# Designing a minibinder for a DUF5615 protein, change by change

The target is a bacterial DUF5615 domain-containing protein.

Target sequence: MMRLFLDECLSPRVANELMAEEGYYVVHPRNQGGLGEADHTVLARCIENNLIVVTENARDFRALAARADIHPGMIILPCLGRVQAKALIGAAIAHLGTLGDPSDVMVNKVLEAEADGTLTLYDLPEE

Starting binder sequence: SKEYAKEALSMLFDIFDPKNTRKQRKRKVQDLIKVLRERAKQKIALTEEEIESMMAAVRERYPGASEQLIDFLKKQMKIHRERANQ

Co-folded model of the target and the binder:
């Protein structure tokens, strides 16, 4: 079962639809509280709760991923709105399923989606 | 299960070795997760007591071990134990 944390910049409707349609466990700050928390605090809670971060804030979360000893994974989305964000999350999870169990594959990984649908799975730090 | 517990403990000691760079530790964590997944597919499980004993051994051998990392790995082992028993 996928366990996701959707960053506050993403619509809480995406979280609700993923739970209802896919049965994923999805946390969103508007549903559970925690709006405005610093990114390092968000990551610490996701590590504690085994949640993959889904965010549009590539720069700050890549820096955090590079410094972490461990994290459950990060999915970085382009800023394209609710419908496309949901579609890209679905495509990302389907892609991960071709590589193995998505939750296992994502440990310490970043999966970055581009507007054209290109998915890149990579490690940080690179050096 | 004793063989598996010994293997898993050895891998944990490798992960928590303070000589690891961050990159080396992350690779070793992935290796452990692959082993946990493979054993779960084979229906081979660690007991809850074995998991707790391993984490106690990590803390004893490496007193400076990150509690965040210990807790994360313990949760991963419990997840794969549940998968093995399904």

Every structure and binding effect described here is computed, not measured.

## F72L

What happens when leucine replaces F72 in the binder's helix 4? Predicted affinity is lower, and the starting sequence remains the working design. The phenylalanine rests against target I70, H71, P72 and V107. The candidate cannot be placed reliably, but leucine probably covers this largely nonpolar patch less fully.

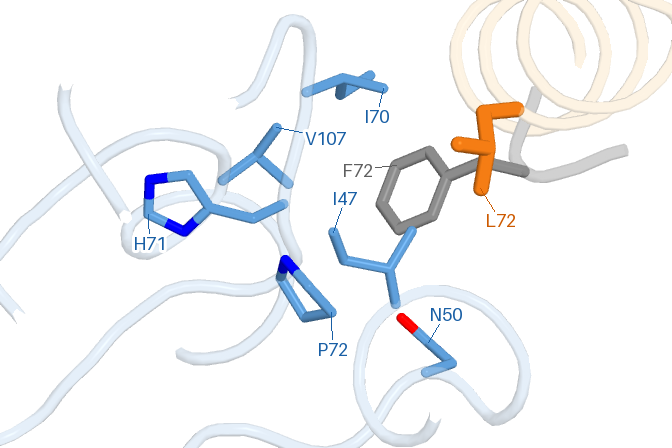
F72L near target I70, H71, P72 and V107, with the old side chain in gray, the new one in orange and target residues in blue. The close-ups each come from a single predicted structure, whose polar contacts are dashed; the text follows the consensus of the predictions, so the two can differ.

## Q30M

How does methionine fare in place of Q30, in the binder's helix 2? It is predicted to destabilize the complex severely. Glutamine hydrogen-bonds to the backbone of target V107. Methionine lacks the amide for that bond, which may explain why no dependable binding arrangement emerges.

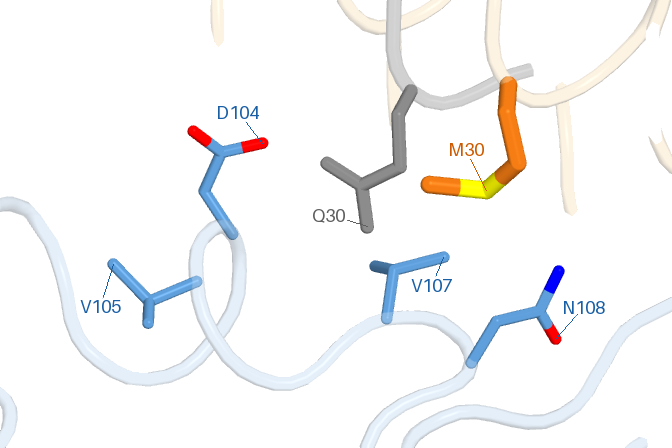
Q30M beside target V107 and N108.

## I33N

What does asparagine do at binder position 33, a turn further along? The predicted effect is strongly negative. Isoleucine lies against target D104 and V107, and a polar amide is probably a poor substitute for that hydrocarbon surface. The candidate's own contacts are uncertain.

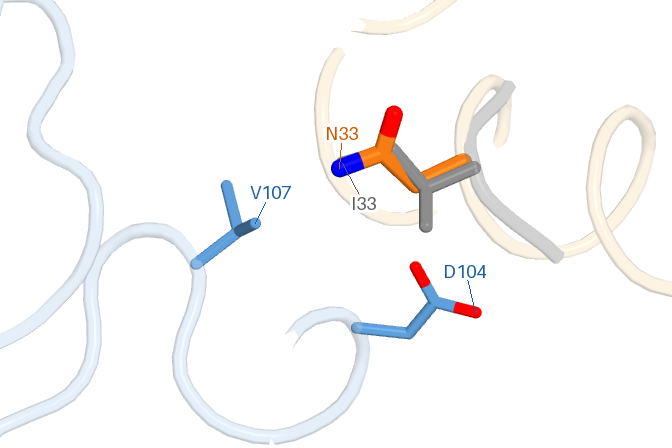
I33N with target D104 and V107.

## D71L

What if D71, in the binder's helix 4, becomes leucine? The change is predicted to destabilize the complex. Aspartate has no lasting target contact, whereas leucine meets target E48. Binder R37 also gains a salt bridge to target D104, and the backbone of binder F72 bonds to target N50.

However, binder K26 loses hydrogen bonds to the backbone of target A65 and L124, and F72 parts from target H71. These losses may outweigh the gains.

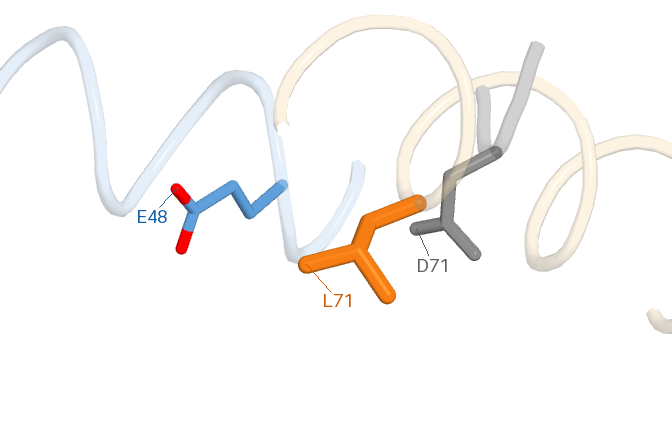
D71L next to target E48.

## Q76F

How does the complex respond to phenylalanine at position 76 of the binder's helix 4? Predicted affinity is higher, and this candidate becomes the working design. Glutamine's hydrogen bond to target N50 gives way to a ring lying against target S103, D104 and V107. Burying that surface, next to binder F72, is plausibly worth more than the lost bond.

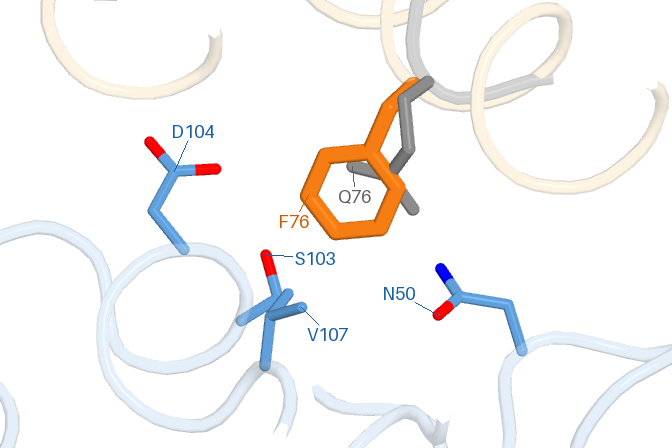
Q76F among target N50, S103, D104 and V107.

## F72Y

What comes of adding a hydroxyl to binder F72? The predicted effect is negative. Tyrosine keeps target I70 and P72, reaches I47 and hydrogen-bonds to N50, but gives up H71 and V107. Accommodating the hydroxyl seems to draw the ring from its preferred seat.

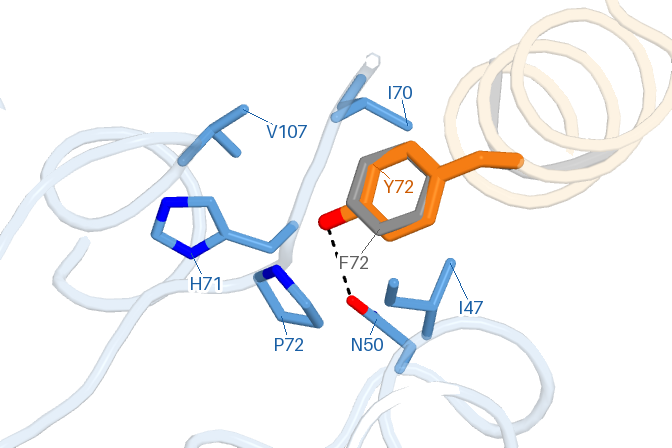
F72Y with target I47, N50, I70, H71, P72 and V107.

## K26Y

And tyrosine in place of K26, in the binder's helix 2? Predicted affinity is far lower. Like lysine, tyrosine touches target N108, and it adds packing on target D123 and hydrogen bonds to K109 and D123. Binder R22 also gains a bond to the backbone of target A66. These contacts do not explain the result, though losing a positive charge near acidic target residues may matter.

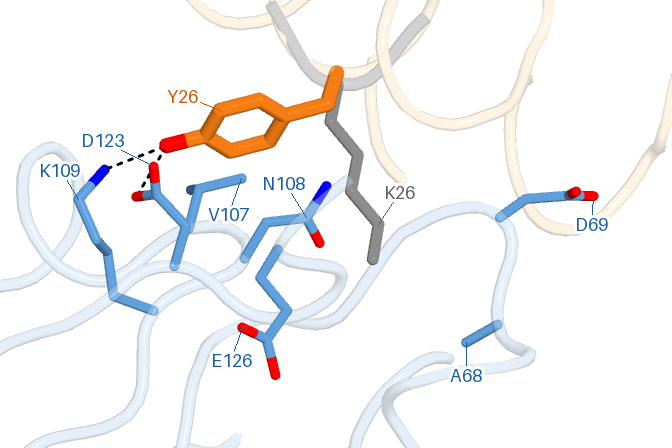
K26Y near target D69, N108, K109 and D123.

## I33Y + F76Y

What happens with tyrosines at both binder positions 33 and 76? Together they are predicted to destabilize the complex greatly. In the working design both residues touch target D104 and V107, and F76 also meets target S103. The candidate has no trustworthy placement. Crowding is possible, but this pair alone cannot show which change is responsible.

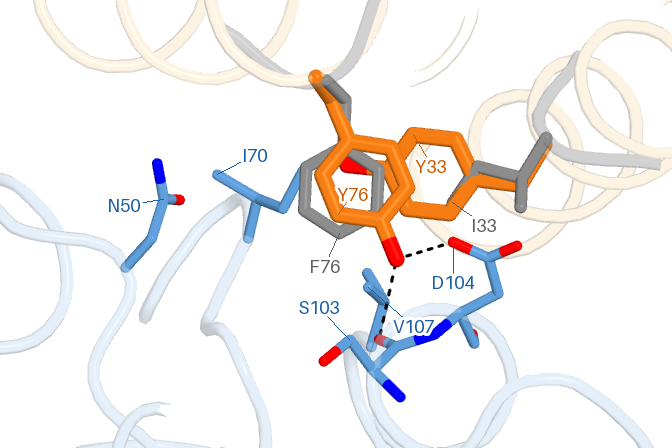
I33Y + F76Y around target S103, D104 and V107.

## I79F

How does phenylalanine do in place of I79, in the binder's helix 4? Its predicted effect is negative. Isoleucine only grazes target N50, and the larger ring finds no consistent partner. So small a difference in contacts leaves the cause unclear.

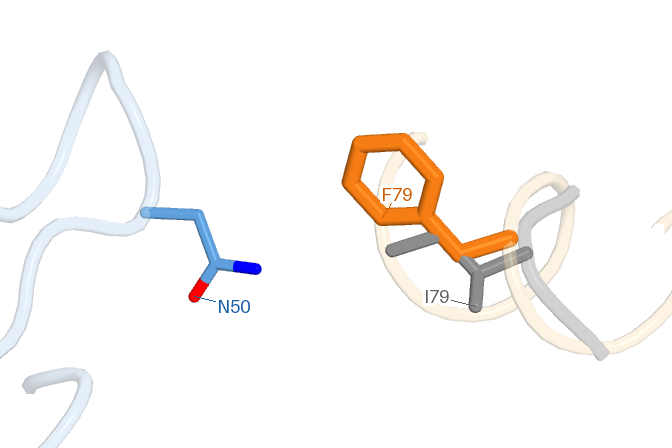
I79F and target N50.

## I33Y

What does tyrosine at binder position 33 do by itself? Predicted affinity is much lower. No reliable arrangement replaces isoleucine's packing on target D104 and V107, perhaps because the ring is too bulky. This change suffices for a large loss, so the effect of F76Y in the earlier pair remains unknown.

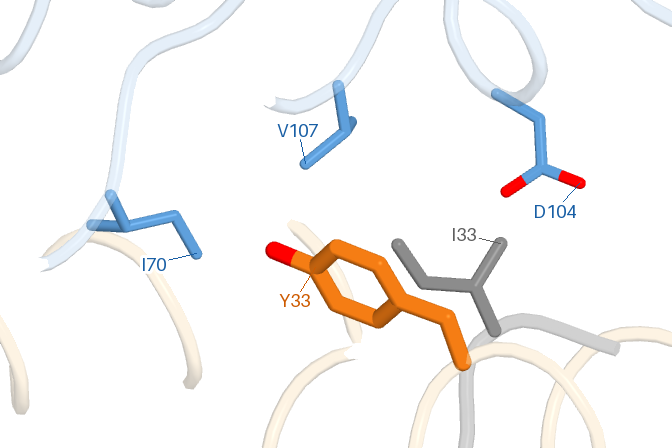
I33Y near target I70, D104 and V107.

## Q68A + F76R

What if the binder's helix 4 takes alanine at 68 and arginine at 76? The predicted effect is sharply negative. Q68 normally leans on target I47, and F76 on target S103, D104 and V107, while the new contacts cannot be established. Shortening the first side chain, putting a charge on the second, or both could be to blame.

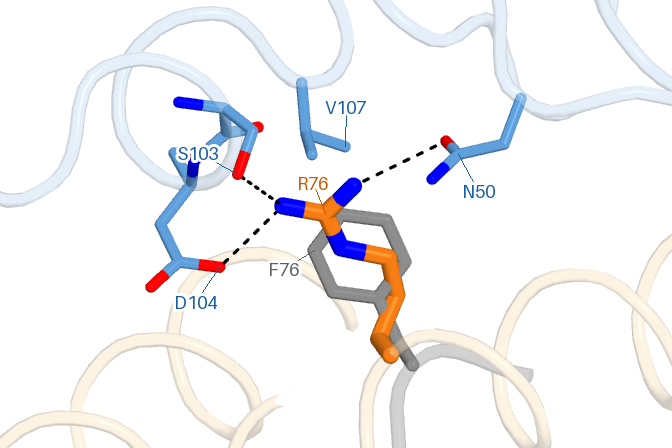
F76R with target N50, S103, D104 and V107.

## L73D

How does aspartate fare at position 73 of the binder's helix 4? It is predicted to destabilize the complex heavily. Leucine only brushes target I70, and the candidate's position on the target is unresolved. L73 may mainly support the binder's own nonpolar packing, where a charge would be costly.

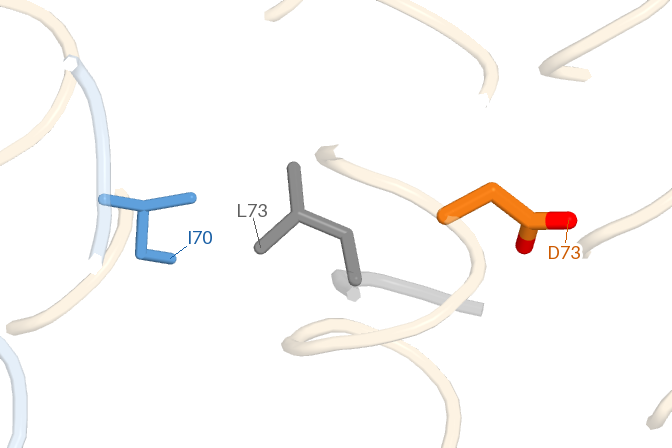
L73D beside target I70.

## I33K

What follows when binder I33 becomes lysine? Predicted affinity is far lower. Although isoleucine's target partners include the acidic D104 as well as V107, lysine yields no convincing bound structure. Taken with asparagine and tyrosine, this suggests a site suited to a compact, nonpolar side chain.

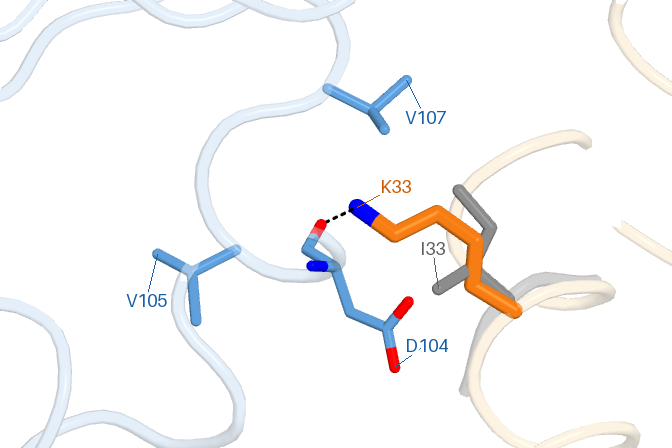
I33K near target D104, V105 and V107.

## L73M

What about methionine at binder position 73? The predicted effect is negative. Both leucine and methionine make only glancing contact with target I70, so the interface offers no explanation. The loss is milder than with aspartate, consistent with a nonpolar site that prefers leucine's shape.

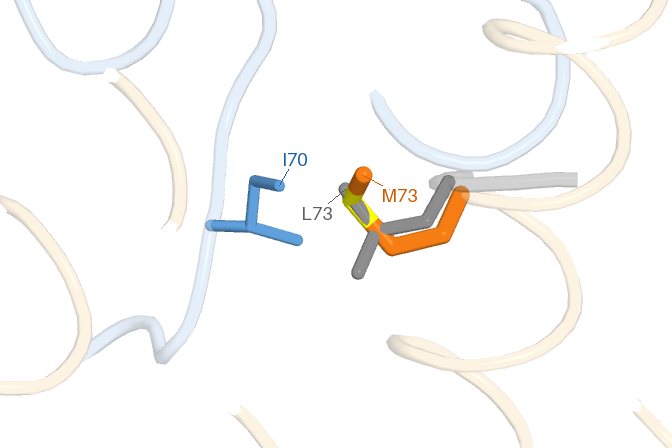
L73M beside target I70.

## F72Q

How does glutamine compare with phenylalanine at binder position 72? Predicted affinity is much lower. Glutamine touches target I47 and I70 but lets go of H71, P72 and V107. Binder R25 and R37 gain contacts with target D69 and D104 respectively, while binder K26, I33 and Q68 lose their packing on target N108, D104 and I47. With leucine and tyrosine also falling short, the patch appears to favor a plain aromatic ring.

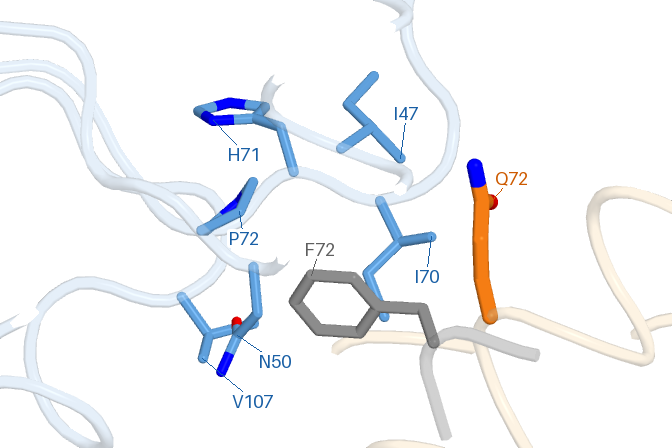
F72Q among target I47, I70, H71, P72 and V107.

## R37S

What happens when R37, in the binder's helix 2, shrinks to serine? The change is predicted to stabilize the complex, and it joins Q76F in the working design. Arginine skims target L99, G100 and D104, and serine skims only D104. The contacts do not account for the gain, though removing a long, flexible side chain with no firm partner may help.

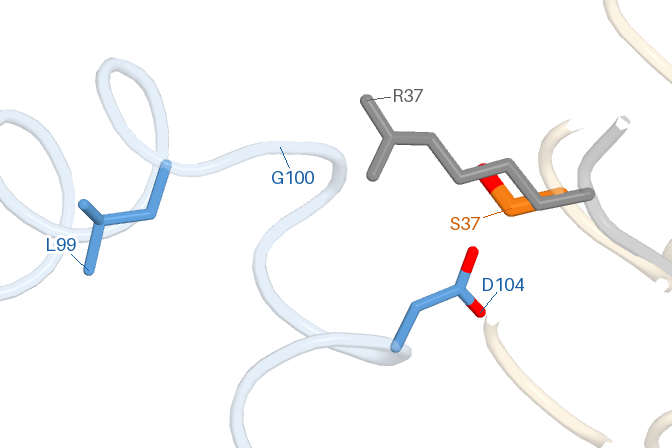
R37S near target L99, G100 and D104.

## I33V + K75R

What do valine at 33 in the binder's helix 2 and arginine at 75 in helix 4 do together? The predicted effect is positive, and both enter the working design. Valine touches target D104 and V107, whereas isoleucine in the preceding working design meets only D104. Arginine keeps lysine's hydrogen bond to the backbone of target E48, packs against that residue, and adds bonds to target N50 and the I47 backbone.

Elsewhere, binder Q30 and the K26 backbone gain contacts with target N108, and binder S37 bonds to target D104. Arginine's branched tip can reach several acceptors, and valine remains compact and nonpolar, but neither change can be credited alone.

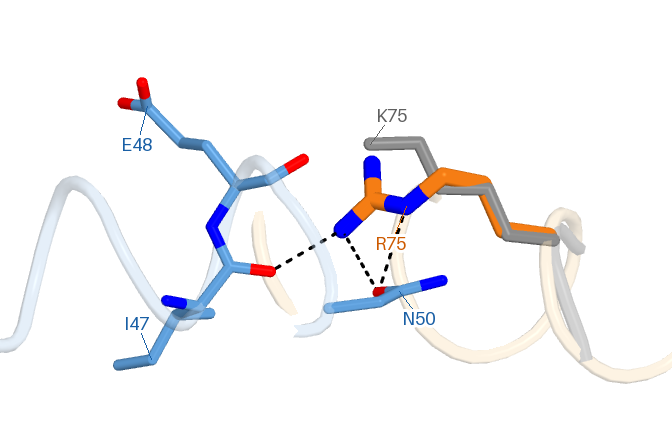
K75R with target I47, E48 and N50.

## V29T

How does threonine fare in place of V29, in the binder's helix 2? Predicted affinity is about the same, so the working design keeps valine. Both residues rest on target I70, which binder Q68 now also touches. Their similar branched shapes may matter more here than the hydroxyl.

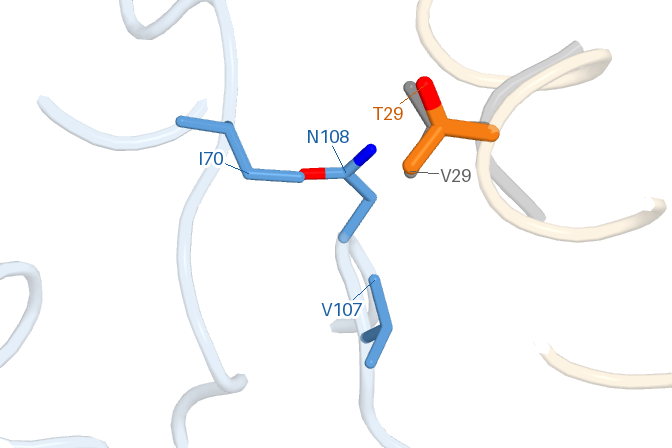
V29T near target I70, V107 and N108.

## V29T + M54L

What if that threonine is paired with leucine at 54, in the binder's helix 3? The predicted effect is roughly neutral, and neither change is kept. T29 still meets target I70, and neither residue at 54 holds a target contact. Binder Q68 gains target I70, while binder F76 loses target S103.

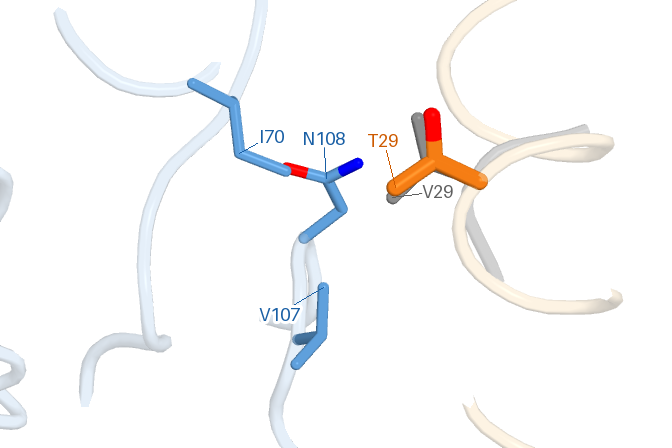
V29T with target I70, V107 and N108.

## Q76F + R37S + I33V + K75R

The best design overall carries these four changes. Its predicted affinity is far higher than that of the starting binder, and its interface is modelled with confidence.

Final binder sequence: SKEYAKEALSMLFDIFDPKNTRKQRKRKVQDLVKVLSERAKQKIALTEEEIESMMAAVRERYPGASEQLIDFLKRFMKIHRERANQ

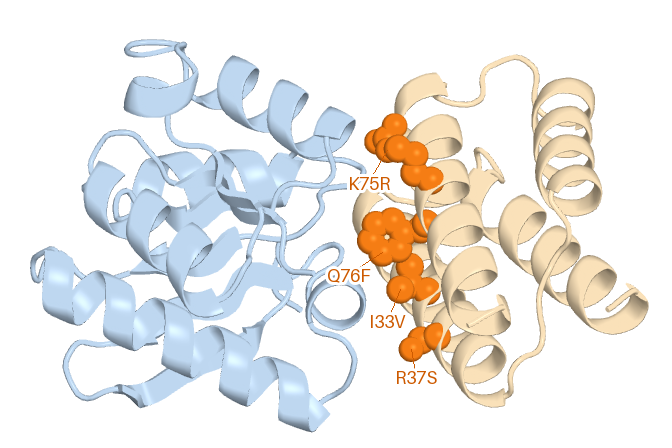
The final complex, with the target in pale blue, the binder in pale orange and side chains that differ from the start as orange spheres.

## What this target wants from a binder

The predictions favor a nonpolar center built from binder helices 2 and 4. Phenylalanine at 72 covers target I70, H71, P72 and V107, and another at 76 covers target S103 and V107. Position 33 suits compact valine or isoleucine. Binder L69 and V29 rest on target I70, with threonine tolerated at 29.

Around this center, they favor polar side chains that bond to the target's backbone: lysine at 26, glutamine at 30 and arginine at 75, the last supported only together with V33. The final model also pairs binder R22 with target D69, binder K23 and R27 with target E127, binder H80 with target D104, and binder R83 with target D101 and D104, although no candidate varies these positions.

The predictions argue against polar or bulky residues at 33, replacing F72, tyrosine at 26 and methionine at 30. They also favor keeping D71, L73 and I79 despite their scant target contact, and serine over arginine at 37. New contacts alone are a poor guide, since several candidates gain them while predicted affinity falls.